Minibinder mutations against Type III pantothenate kinase

Target, Type III pantothenate kinase from Bacillota: MLITGKKSIVIGPGVKTGLNIKTNNPAELGADMVAGAVASIDKYPCPQIIFDLGTATTASVIDKNGCFIGCSILCGVKTALNALSSKTAQLPQIDITAPKNAICTNTIDCMRSGTVYGTAAMIDGLVKRFEKELGEKATVIITGGLGSVIAKHCETQAIVDKNLVIDGLRLIYDKNTQEKGK

Starting binder: MKKFTEEEAKEVLSRYFQRHYKDFSVQMALEPDDNSLFFIIKNNKTGEQHLLFLTHKELKELQ

Predicted starting complex, target first:
Amino acid sequence: MLITGKKSIVIGPGVKTGLNIKTNNPAELGADMVAGAVASIDKYPCPQIIFDLGTATTASVIDKNGCFIGCSILCGVKTALNALSSKTAQLPQIDITAPKNAICTNTIDCMRSGTVYGTAAMIDGLVKRFEKELGEKATVIITGGLGSVIAKHCETQAIVDKNLVIDGLRLIYDKNTQEKGK
Amino acid sequence: MKKFTEEEAKEVLSRYFQRHYKDFSVQMALEPDDNSLFFIIKNNKTGEQHLLFLTHKELKELQ
């Protein structure tokens, strides 16, 4: 398909991505989730749990056979903070840095604690739930711009890979442009 | 040659689509290397998502 005078690649069913998707409606998966899973399976052992801390927060589950079997989707960290500051006159914009203690006594640190420690706790909690459903330990990968900040505060031993989605897009692009010729 | 930030690139391509391909929206822009941009774009009429590759020069030509 030509867009802007350039050929584009549809990311979804019928495109050669190498990803086996076992959800009810595979076409509903975001292209960034597909790309992240493609790269993660290429790099790391399965089963896997992939957290993308981007515009939305997603937690994708890859089984021992390399199949994408499901996910959880939450509001993104910065999206939630922006909603707080824009909807609540007394809640300011903040930098996303961890306060010294989880129990905080001023507004800015309260927001920082909920953001950093709350997101880390969410990751640890979902990992436990997903590993119970998988019946085994999984490789945990964290990507997105806040991955390194949040990962420091997780009990889970996670791999931080900030290039996951872009590496997946490269893999998909190369597979579909080199094999088709130009 | 001007290089775009990812946010600038997303905005440039979004304005181009508003003029020429109104069913398309830009979901994400990523810089795989110093010269190039990947875009995830969506056809809002069909729900299909596309990968589009442009250089910074090619994106500038769409302004």

All structures and mutation effects here are computed predictions, not measurements.

The first mutation is H50V. His50, on the binder's third strand, rests against target Met1 and Ser8 and hydrogen-bonds to Ser8. Carrying H50V, the binder is predicted to bind worse than the starting design, which remains the incumbent, the best design so far. Val50 still touches Ser8 but loses the hydrogen bond and Met1, so it may be too short to replace what histidine offers.

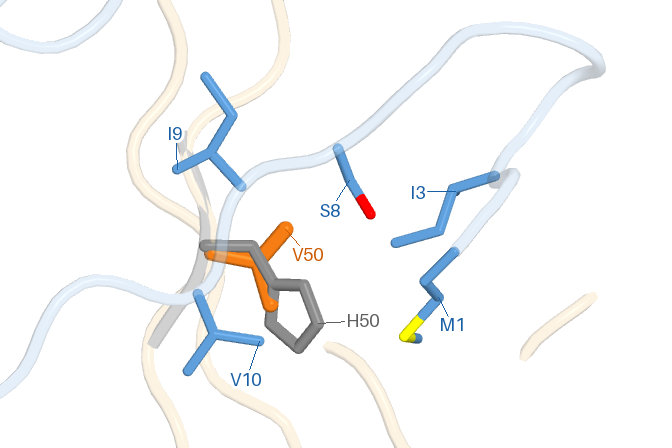
H50V beside target Met1, Ser8 and Val10, with the old side chain gray, the new one orange and target residues blue. Here and below, any dashes link polar atoms that lie close in one sampled model; the text counts only contacts that most of the models share.

H50M replaces the same histidine and its contacts with target Met1 and Ser8. For this mutant, predicted binding strength holds about level, and the incumbent stays. Met50 only grazes target Val10 and Ile11, while binder Tyr21 gains target Ile3 and binder Gln49 loses target Gly30. The Ser8 hydrogen bond thus seems dispensable, and its loss alone cannot explain the valine result.

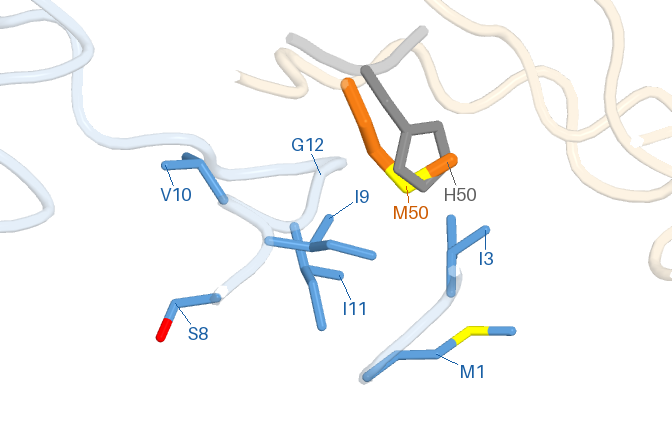
H50M with target Met1, Ser8, Val10 and Ile11.

L13A shortens a leucine in the binder's first helix that just brushes target Thr4. With L13A in place, modelled binding is about the same as for the incumbent, and the mutation is not kept. Ala13 has no steady target contact. Binder Glu48 gains target Val10, and binder Pro32 loses target Ile166. The leucine probably adds little to the interface.

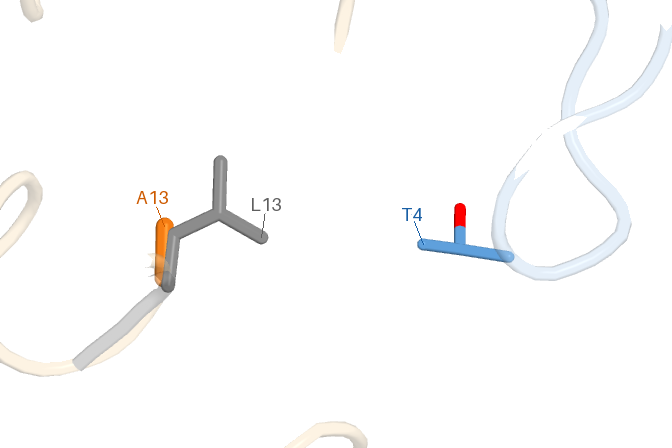
L13A with target Thr4.

L51V alters the binder's third strand, where Leu51 shares a backbone hydrogen bond with target Ile9 and nestles among target Ile9, Ile11, Leu169 and Tyr173. The binder ends up with worse predicted binding, so leucine stays. Val51 keeps the backbone bond but loses the packing against Ile9 and Tyr173. It likely underfills this hydrophobic site, and new contacts from binder Glu48 and His50 do not compensate.

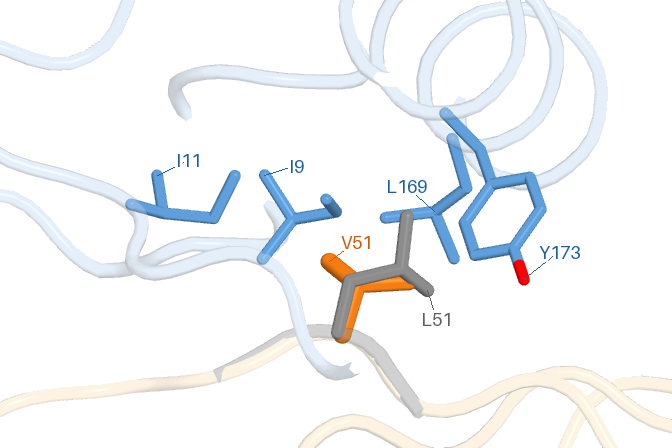
L51V among target Ile9, Ile11, Leu169 and Tyr173.

The next mutant combines F17I, M28K, Q49I and L52Q. Binder Phe17 touches target Ile3, binder Met28 touches target Asp32, and binder Leu52 skims target Ile3, Thr4, Lys6 and Lys7. Binder Gln49 pairs with the backbone of target Ile11, lies against target Gly30 and Ala31, and hydrogen-bonds to the Ala31 backbone. Applied to the incumbent, the set is predicted to strongly disfavor binding and is dropped. The binder can no longer be placed reliably. Isoleucine cannot make glutamine's side-chain hydrogen bond, which may matter, but no single mutation can be blamed.

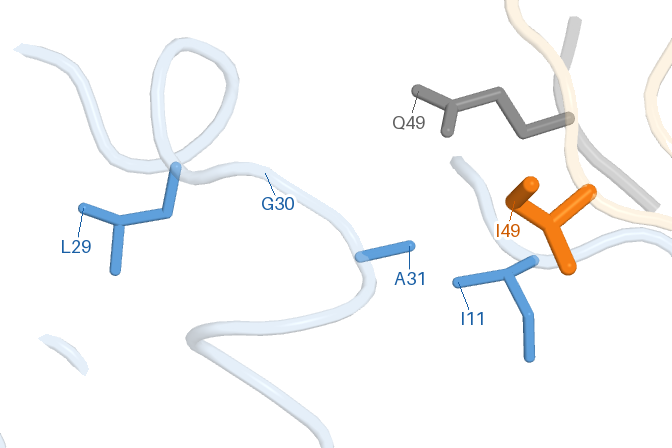
Q49I with target Ile11, Leu29, Gly30 and Ala31.

F53P replaces a phenylalanine on the binder's third strand that leans on target Tyr173. Predicted binding goes up, and this mutant becomes the incumbent. Pro53 still meets Tyr173, and neighboring binder Leu52 now settles against target Ile3, Lys6 and Ser8. Proline restricts the backbone, which may hold the strand in a shape that suits the target's N-terminal segment.

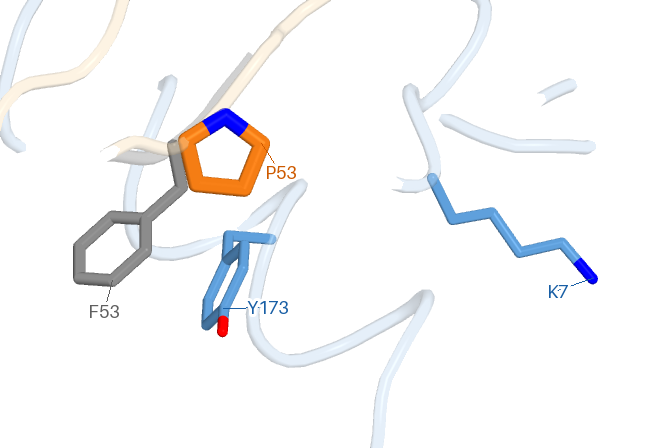
F53P with target Lys7 and Tyr173.

L51K puts a charge where binder Leu51 now contacts target Ile9, Ile11 and Tyr173. Carrying L51K, the binder is severely impaired in predicted binding, and the incumbent stands. No dependable bound arrangement emerges. The likely cause is the cost of burying a charged amine among nonpolar side chains.

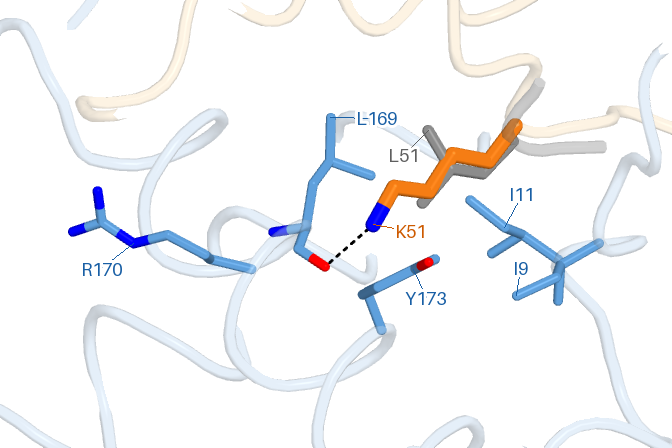
L51K with target Ile9, Ile11, Leu169 and Tyr173.

Y16F, F24P, P53T and L62F come together. Binder Tyr16 and Leu62 touch target Thr4, binder Phe24 covers target Met1 and Ile3, and binder Pro53 meets target Tyr173. For this mutant, predicted binding strength shrinks sharply, and nothing is kept. The complex is too uncertain for contacts to be read. Proline lacks a backbone NH and might disrupt the binder's first strand, and the helpful Pro53 is gone, but these effects cannot be separated.

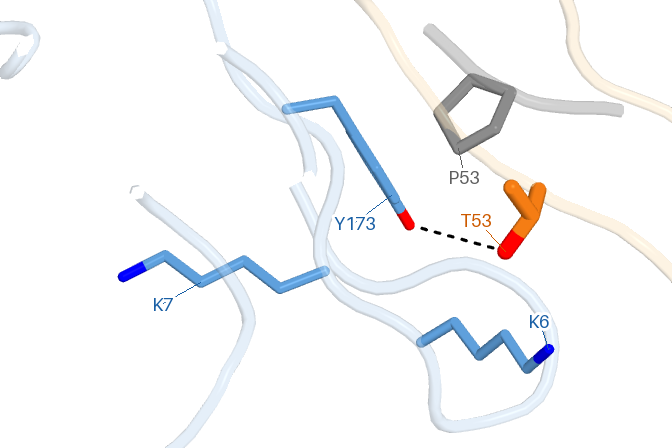
P53T with target Lys6, Lys7 and Tyr173.

Another mutant joins F24M, F38Y, H50R and L52Q. On the target, binder Phe24 contacts Met1 and Ile3; binder Phe38 contacts Leu169, Arg170 and Tyr173; binder His50 contacts Met1 and Ser8; and binder Leu52 contacts Ile3, Lys6 and Ser8. With all four in place, computed binding about matches the incumbent, which stays. Arg50 hydrogen-bonds to the side chain and backbone of target Ser8, and Gln52 to the backbone of target Lys6. However, Met24 loses target Ile3 and Tyr38 loses target Tyr173. Polar gains may offset lost packing, though contacts also shift elsewhere.

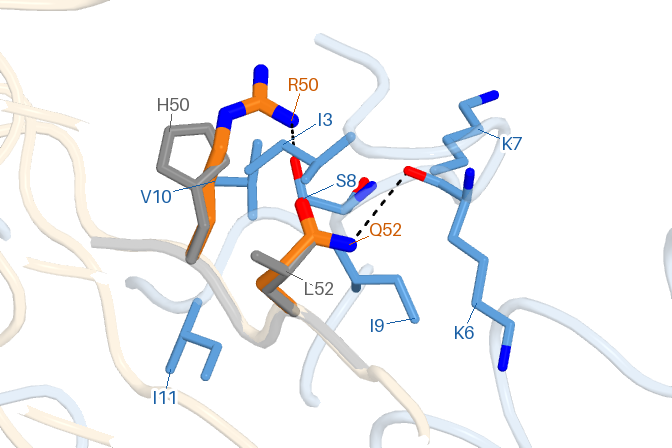
H50R and L52Q with target Ile3, Lys6, Ser8, Ile9 and Val10.

I41V trims a residue on the binder's second strand that touches target Ile3. The binder is expected to bind about as well as before, and Ile41 is retained. Val41 scarcely reaches Ile3, and binder Leu52 loses target Lys6 and Ser8. These contacts seem individually modest, which cautions against crediting the Pro53 gain to Leu52 packing alone.

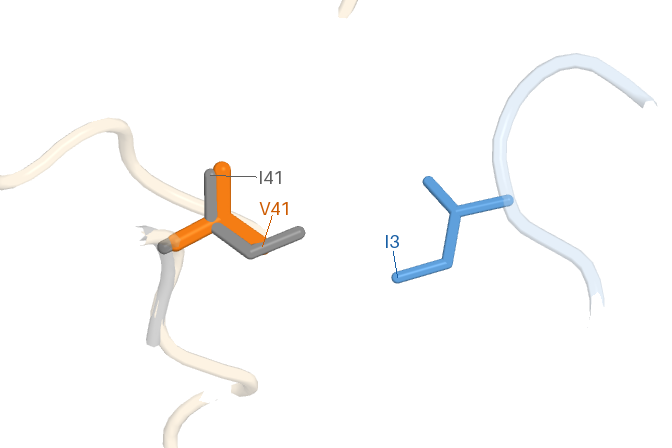
I41V with target Ile3.

P32A replaces a proline on the binder's first strand that sits against target Ile166. Applied to the incumbent, P32A favors predicted binding and is carried forward with F53P. The Ala32 backbone hydrogen-bonds to target Arg170, recovering a bond that proline makes in the starting design. Binder Leu30 gains target Val165, and binder Phe38 gains target Ile166. A less constrained strand plausibly lets the sheet sit better on this target helix.

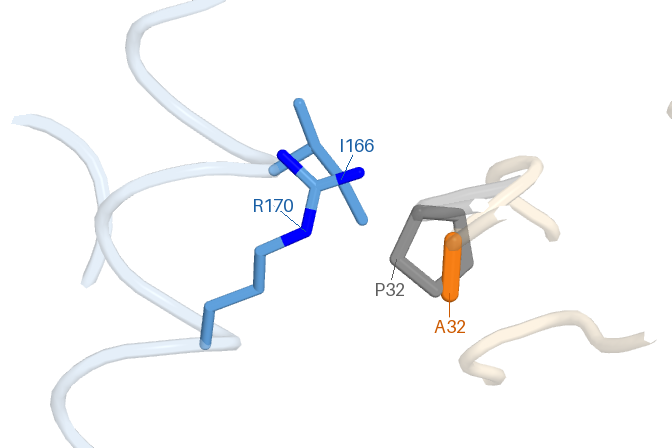
P32A with target Ile166 and Arg170.

L51F enlarges binder Leu51, which lies among target Ile9, Ile11, Leu169 and Tyr173. Predicted binding is far down against the incumbent, so the mutation is discarded. Phe51 keeps the backbone bond and its packing partners except Ile9, and binder His50 gains target Val10. The contacts do not explain so large a drop, though a rigid ring may fit the site poorly.

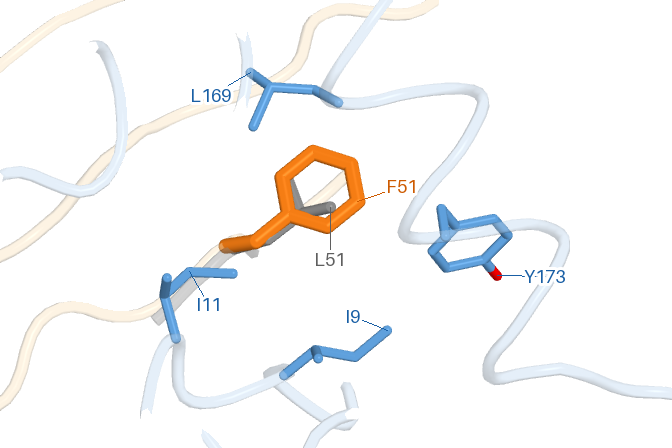
L51F among target Ile9, Ile11, Leu169 and Tyr173.

F24W, N44H, E48R and E58D are tried as a group. Binder Phe24 touches target Met1 and Ile3, binder Asn44 lies in a loop without steady target contact, and binder Glu48 grazes target Val10. Glu58, in the binder's second helix, forms a salt bridge with target Lys6. Carrying these mutations, the binder is improved in predicted binding and becomes the incumbent. Asp58 keeps the salt bridge and adds packing and a hydrogen bond to target Thr4. Trp24 retains only Met1, His44 has no steady contact, and Arg48 still grazes Val10. Elsewhere, binder Phe17 and His50 gain contacts while binder Gln49 and Leu51 lose some. The shorter acid is a plausible contributor, but no mutant isolates it.

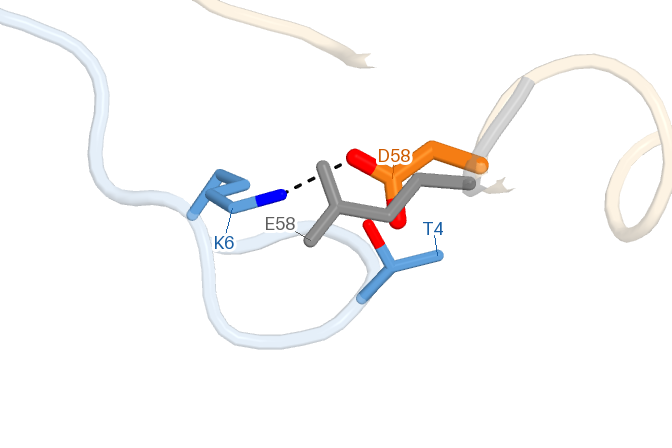
E58D with target Thr4 and Lys6.

L51Q puts a neutral polar side chain in place of binder Leu51, currently against target Ile11, Leu169 and Tyr173. For this mutant, modelled binding strength falls, and leucine stays. Gln51 keeps those contacts and the backbone bond to target Ile9, and adds a hydrogen bond to the Leu169 backbone. That bond probably fails to repay the cost of stripping water from an amide.

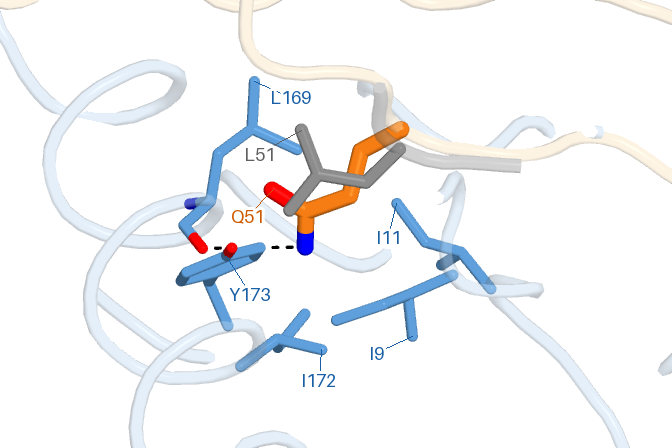
L51Q with target Ile9, Ile11, Leu169 and Tyr173.

L30A cuts back a leucine on the binder's first strand that covers target Val165 and Ile166. With L30A in place, predicted binding is weaker than for the incumbent, and the mutation is dropped. Ala30 hardly reaches Ile166, and binder Met28 shifts from target Asp32 to Val165. A methyl group seems too small for this hydrophobic patch.

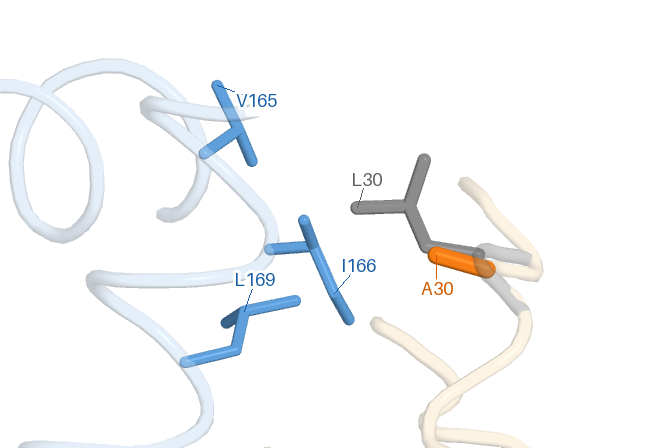
L30A with target Val165, Ile166 and Leu169.

P53Y returns an aromatic ring to the place where binder Pro53 meets target Tyr173. The binder ends up with about the same predicted binding, and proline stays. Tyr53 touches target Lys6 as well as Tyr173, and binder Leu51 gains target Ile172. The added packing may stand in for proline's backbone restraint, so proline is not the only option here.

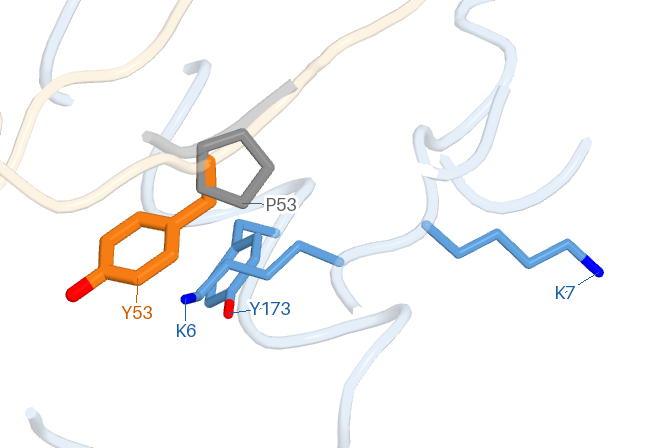
P53Y with target Lys6, Lys7 and Tyr173.

Y21W enlarges a binder loop tyrosine that rests on target Met1. Applied to the incumbent, it is predicted to be binding-neutral and is not kept. Trp21 also rests on Met1, and the larger ring apparently finds nothing more to hold.

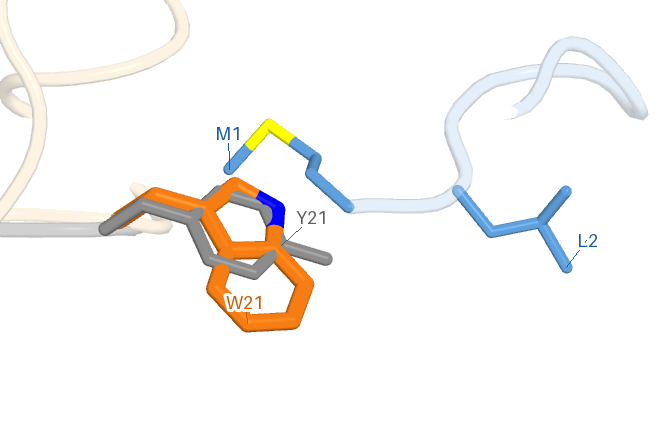
Y21W with target Met1 and Leu2.

The best design overall carries F24W, P32A, N44H, E48R, F53P and E58D. It is predicted to bind far better than the start, with a confidently modelled interface.

Final binder: MKKFTEEEAKEVLSRYFQRHYKDWSVQMALEADDNSLFFIIKNHKTGRQHLLPLTHKDLKELQ

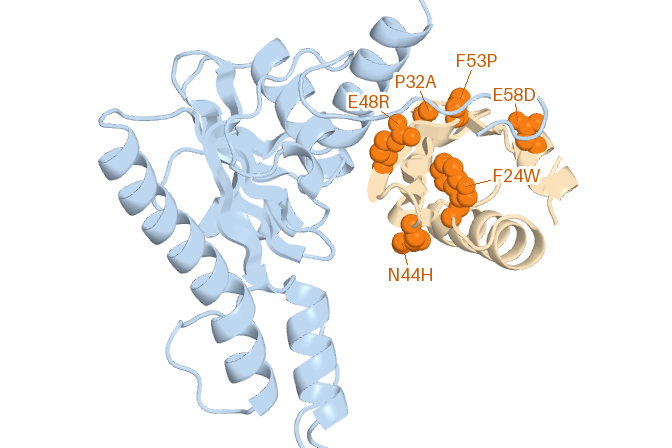
The final complex, with the target pale blue, the binder pale orange and side chains that differ from the start as orange spheres.

The predictions favor a binder that pairs a strand with the target's N-terminal segment while covering the adjacent helices with nonpolar side chains. Binder Gln49 and Leu51 make the backbone bonds to target Ile11 and Ile9. Position 51 favors leucine over every alternative tried: valine and glutamine fare worse, and lysine and phenylalanine far worse. Position 30 favors leucine's reach over target Val165 and Ile166, and position 32 favors alanine over proline near target Arg170. Binder Phe38 and Ile40 complete this face around target Leu169, though neither is tested alone.

Toward the edge, the predictions favor proline or tyrosine at binder position 53, beside target Tyr173. The best design also offers Asp58 to target Thr4 and Lys6 and aromatic rings to target Met1 and Ile3, although Asp58 and Trp24 are supported only as part of a group. Binder positions 13, 21 and 41 tolerate the changes tried, and position 50 accepts histidine or methionine better than valine. The changes to avoid are shrinking the central leucines and putting charge, polarity or a ring at position 51. The combinations containing Q49I or F24P are also strongly disfavored, with the responsible mutations unresolved.